Target, a Link domain of bovine aggrecan core protein: EVFYATSPEKFTFQEAANECRRLGARLATTGQLYLAWQGGMDMCSAGWLADRSVRYPISKARPNCGGNLLGVRTVYLHANQTGYPDPSSRYDAICYT

Starting binder, a nanobody (VHH): EVQLVESGGGLVQPGGSLTLSCAASGFTIRNYLMAWYRQAPGKKRELVAYIYPNGFTVYMKSVKGRFTISRDNAKNSVYLQMNSLRAEDTAVYYCAAYDDDDNRFYWGQGTLVTVSS

The site centers on the target's strand residues Phe3, Tyr4 and Ala5 and the following loop, with Thr6, Ser7, Pro8 and Lys10. Around them lie a helix bearing Arg22 and Leu23 and loops bearing Met43, Cys44 and Arg62, so the surface mixes nonpolar and basic side chains. Numbering runs sequentially along each chain and follows no antibody scheme. All structures and binding effects here come from computer modelling, not from measurement. The starting nanobody, which is the first incumbent, has no reliable pose on the target.

## Round 1

Tyr50Val + Asp100Glu is computed to be neutral. The pair trades a CDR2 aromatic ring for a small branched side chain and lengthens a CDR3 acid by one carbon. Neither version docks convincingly, so the starting design stays.

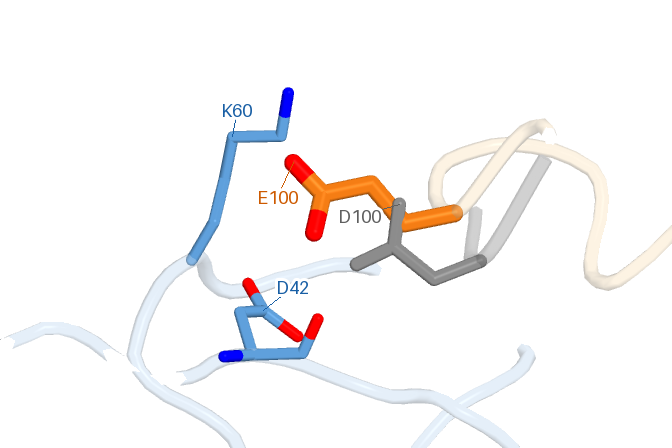
Asp100Glu near target Asp42 and Lys60, with the old binder laid onto the new pose, the old side chain gray, the new one orange and target residues blue. Here and below, any dashes link polar atoms that lie close in one sampled model; a bond that most other predictions lack is treated as absent in the text.

## Round 2

Tyr52Trp + Phe105Asn is expected to make no difference. CDR2 gains a larger ring, while CDR3 exchanges a hydrophobic ring for a small amide. The binder's placement remains uncertain, and both mutations are dropped.

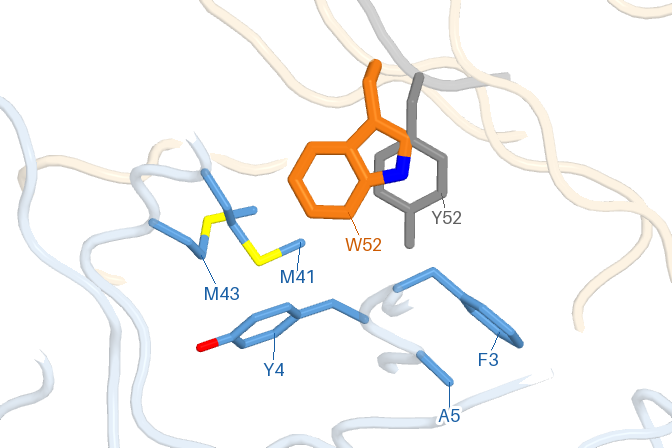
Tyr52Trp with target Phe3, Tyr4, Ala5, Met41 and Met43.

## Round 3

For Tyr50Phe, the computed effect is neutral. This CDR2 mutation keeps the ring and removes its hydrogen-bonding hydroxyl. There are no dependable contacts to compare, and Tyr50 stays.

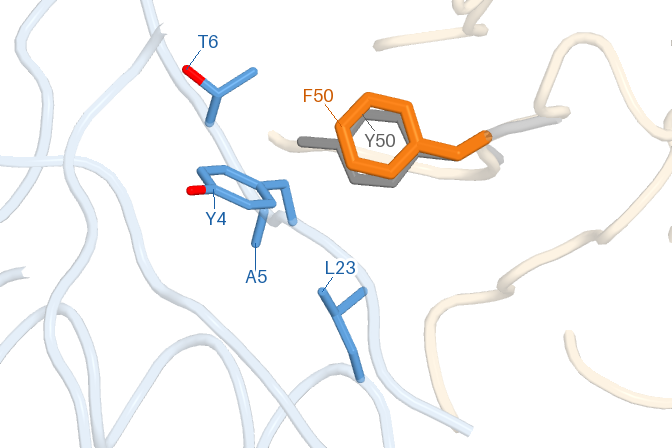
Tyr50Phe with target Tyr4, Ala5, Thr6 and Leu23.

## Round 4

Tyr98Asp is expected neither to help nor to hurt. A short acid in place of a large CDR3 aromatic leaves the binder as poorly placed as before, and the mutation is set aside.

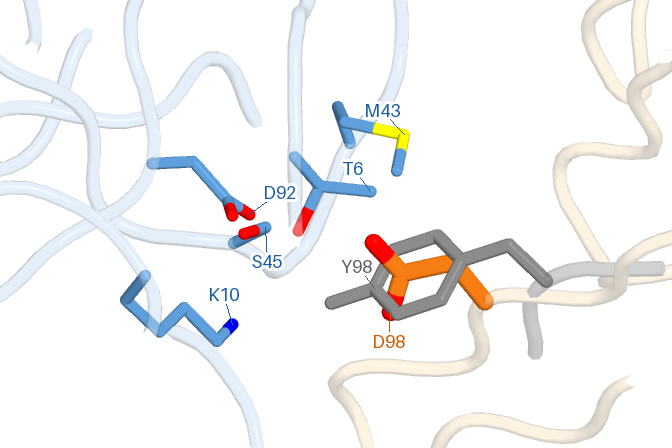
Tyr98Asp with target Thr6, Lys10, Met43, Ser45 and Asp92.

## Round 5

Phe105His is computed to be neutral. Histidine keeps a flat ring in CDR3 but is smaller and more polar. No credible complex emerges, so the incumbent keeps Phe105.

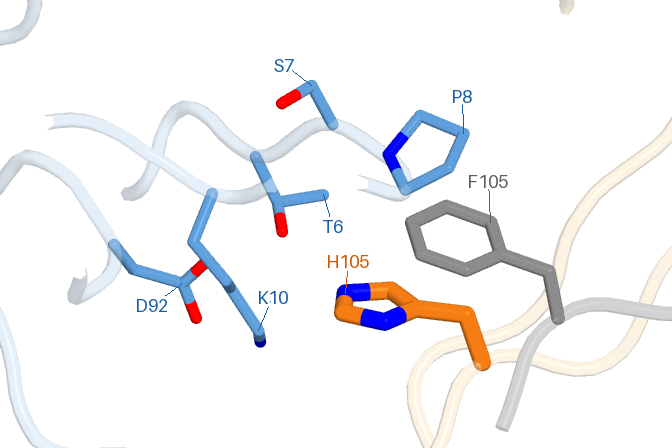
Phe105His with target Thr6, Ser7, Pro8, Lys10 and Asp92.

## Round 6

With Arg30Ser, no change in binding is expected. Removing a positive charge from CDR1 could in principle suit a site with basic residues, but the pose stays unresolved and Arg30 remains.

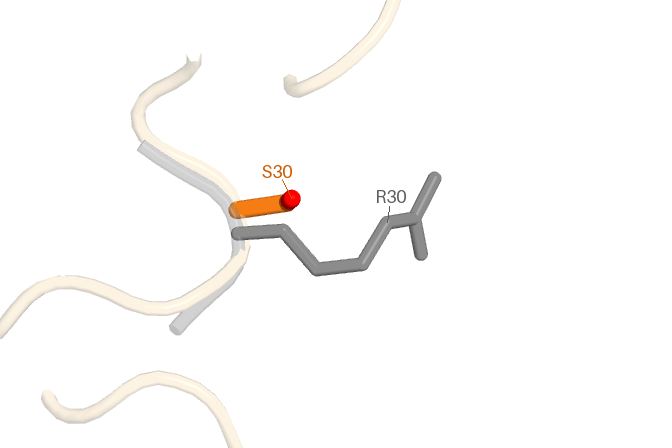
Arg30Ser, with no target residue close enough to be drawn.

## Round 7

Asp100Trp + Phe105Leu is computed to be no more favorable than the incumbent. CDR3 trades a charge for a bulky indole at one position and a ring for an aliphatic side chain at the other. The more hydrophobic loop yields no trustworthy pose and is not kept.

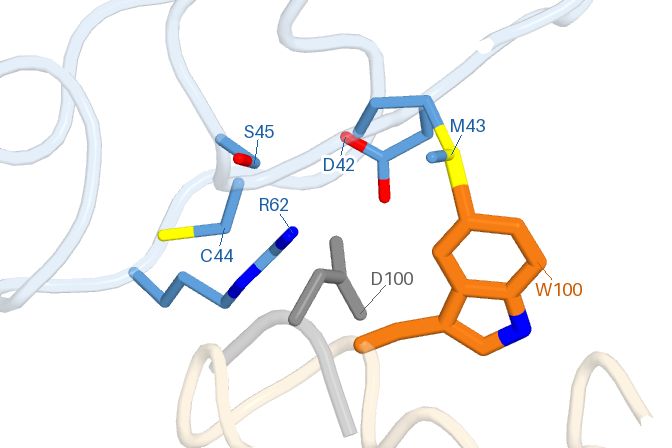
Asp100Trp with target Asp42, Met43, Cys44, Ser45 and Arg62.

## Round 8

Asp100Ala + Phe105Tyr is expected to leave binding unchanged. The same CDR3 positions now take a methyl group and a hydroxylated ring. Docking is still uncertain, and the starting design remains the incumbent. Ties between such poorly placed designs say little about what these side chains would do in a formed interface.

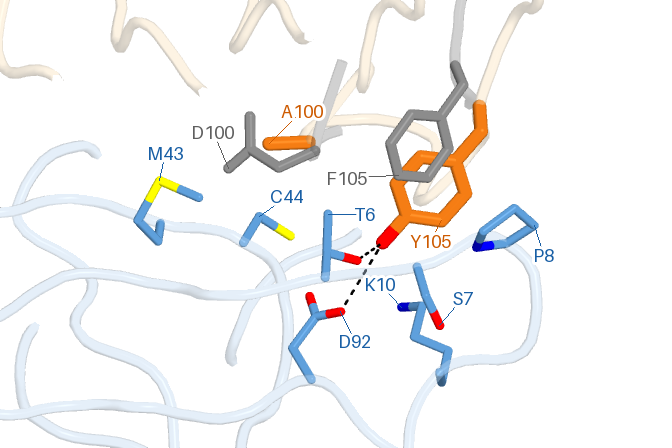
Asp100Ala + Phe105Tyr with target Thr6, Ser7, Pro8, Lys10, Met43 and Cys44.

## Round 9

Val58Ile + Asn103Asp is expected to help greatly, and this design becomes the incumbent. Where there was no reliable pose, the nanobody now settles onto the site. In CDR2, Ile58 packs against target Phe3 and Leu23, touching both the strand and the helix. In CDR3, Asp103 forms a salt bridge with target Lys10.

Both mutations are chemically modest. Isoleucine adds one carbon to valine, which may fill the space over the two hydrophobic target residues more fully. Aspartate keeps roughly the shape of asparagine and adds a charge that complements lysine. Together they plausibly anchor two separate parts of the binder, but because they arrive as a pair, the gain cannot be assigned to either one.

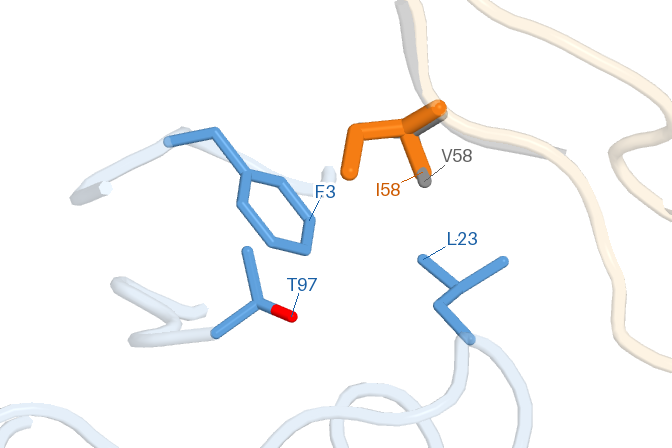
Val58Ile with target Phe3, Leu23 and Thr97.

## Round 10

Leu33Tyr + Tyr50Val is computed to be about neutral, so the incumbent stands. In CDR1, Leu33 only grazes target Thr6, whereas the larger Tyr33 rests against target Met43. In CDR2, Tyr50 lies against target Ala5 and hydrogen-bonds to the backbone of target Thr6. Valine, shorter and lacking a hydroxyl, holds no lasting contact. Elsewhere, binder Asp100 no longer sits close to the like charge of target Asp42.

One reading is that the new packing and the eased repulsion offset the loss of the Tyr50 contacts, although this round does not separate those effects.

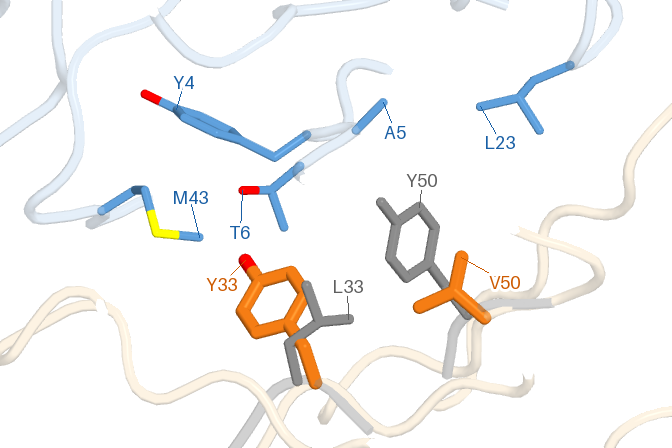
Leu33Tyr + Tyr50Val with target Tyr4, Ala5, Thr6, Leu23 and Met43.

## Round 11

Tyr52Trp + Asp100Phe is computed to be strongly unfavorable and is discarded. In the incumbent, CDR2 Tyr52 leans on target Phe3 and hydrogen-bonds to the backbone of target Tyr4. CDR3 Asp100 sits against target Met43 and Cys44, hydrogen-bonds to the Cys44 backbone and makes a salt bridge with target Arg62, despite lying near target Asp42. With the two mutations, the binder loses its defined pose altogether.

Tryptophan is bulkier than tyrosine and cannot offer a hydrogen bond from the same spot. Phenylalanine removes the like-charge pairing, but it can make neither of aspartate's polar contacts. Lost polar bonds or crowding could explain the result, and either mutation or both may be responsible.

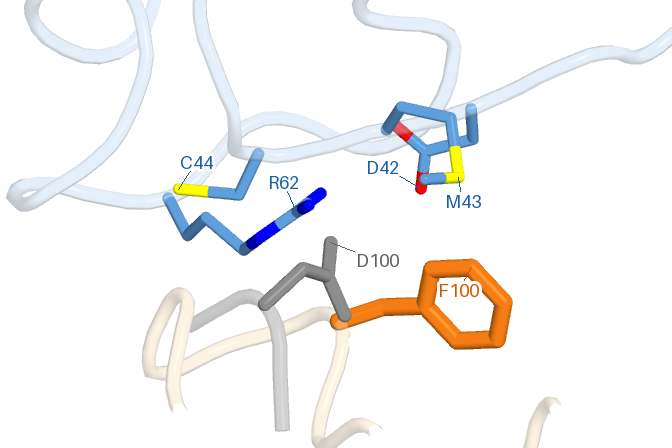
Asp100Phe with target Asp42, Met43, Cys44 and Arg62.

## Round 12

Asn31Asp is expected to have little or no effect and is not adopted. Neither the amide nor the acid at this CDR1 position touches the target consistently. Elsewhere, packing against target Arg22 passes from binder Lys61 to its neighbor Met60, an exchange that appears to be roughly even.

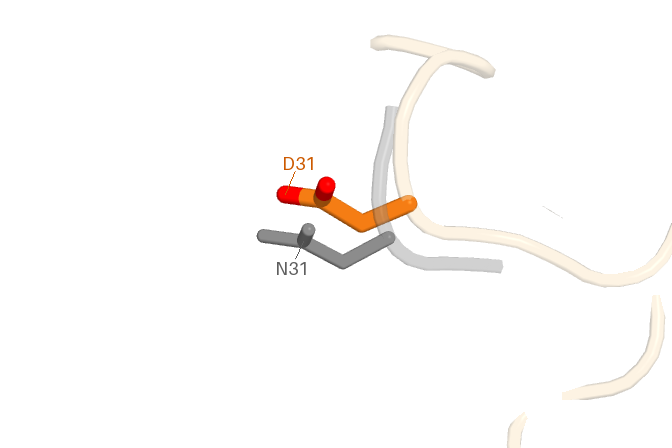
Asn31Asp, with no target residue near enough to be shown.

## Round 13

Ile29Val is computed to be favorable and joins Ile58 and Asp103 in the incumbent. The mutation trims one carbon from a hydrophobic CDR1 side chain. Neither residue keeps a contact with the target, so the contacts do not explain the gain. Side chains at this position often point into the nanobody fold, and valine may let the loop settle differently, but that is conjecture.

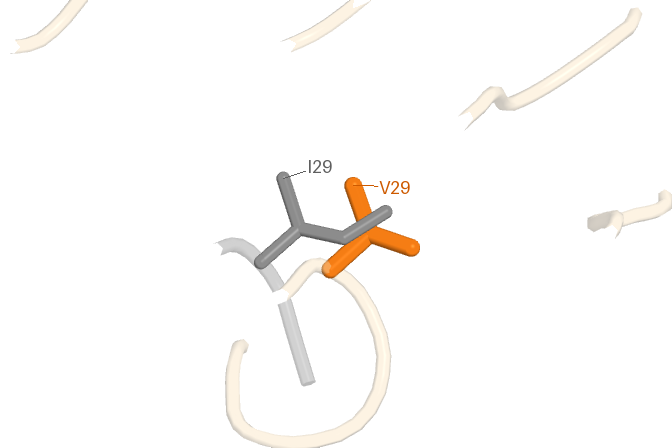
Ile29Val, with no target residue within drawing range.

## Round 14

Asn31Asp, now on the Val29 background, is expected to help slightly and is carried forward. As before, neither side chain at this CDR1 position engages the target steadily. Added negative charge might suit the basic site from a distance, but the same mutation is about neutral alongside Ile29. Any benefit is therefore small and may depend on the rest of the loop.

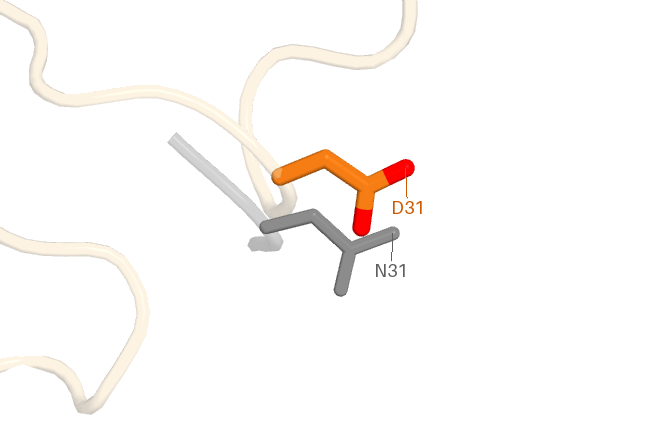
Asn31Asp, with no target residue close enough to appear.

## Final design

The best design overall: EVQLVESGGGLVQPGGSLTLSCAASGFTVRDYLMAWYRQAPGKKRELVAYIYPNGFTIYMKSVKGRFTISRDNAKNSVYLQMNSLRAEDTAVYYCAAYDDDDDRFYWGQGTLVTVSS

It carries Ile29Val + Asn31Asp + Val58Ile + Asn103Asp and is computed to be far more favorable than the start, although its interface is predicted with only moderate confidence.

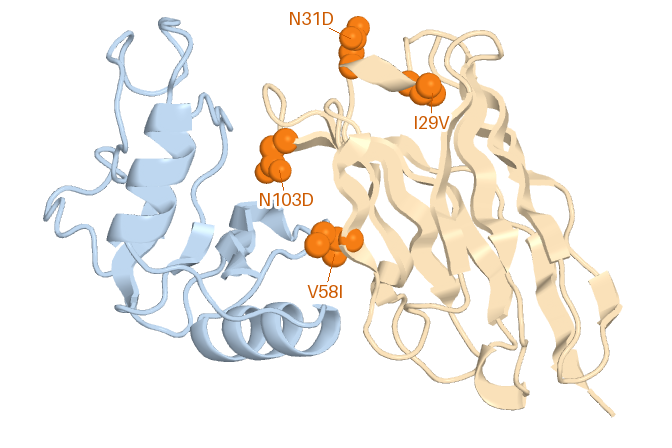
The whole final complex, with the target pale blue, the binder pale orange and the side chains that differ from the start as orange spheres.

## What this target wants from a binder

The predictions favor a hydrophobic CDR2 face over target Phe3 and Leu23, together with CDR3 acids facing the target's basic loop residues. The best evidence is for binder Ile58 on that hydrophobic patch combined with Asp103 against target Lys10. In the final model, binder Asp101 supplies the salt bridge to target Arg62, while Asp100 touches target Met43 and hydrogen-bonds to the Cys44 backbone.

Aromatic side chains cover the target's first strand and the loop after it. Binder Tyr52 and Phe56 meet target Phe3, and binder Tyr98, Phe105 and Trp107 lie along target Thr6 to Pro8. Tyrosine seems well suited because it also makes hydrogen bonds: Tyr37 and Tyr50 to the target backbone at Thr6, Tyr52 to the backbone at Tyr4, and Tyr98 to target Lys10. The framework holds the helix, with binder Glu46 pairing with target Arg22, and Leu47 and Lys61 adding packing and backbone hydrogen bonds. These roles come from the modelled structure and are not individually tested in a docked design.

Away from the contacts, the predictions favor valine at binder position 29 and, more weakly, aspartate at 31. They tolerate losing Tyr50 when Tyr33 comes with it, though with no gain. The change to avoid is Tyr52Trp + Asp100Phe, which puts bulkier aromatics in place of two residues that hydrogen-bond to the target's backbone.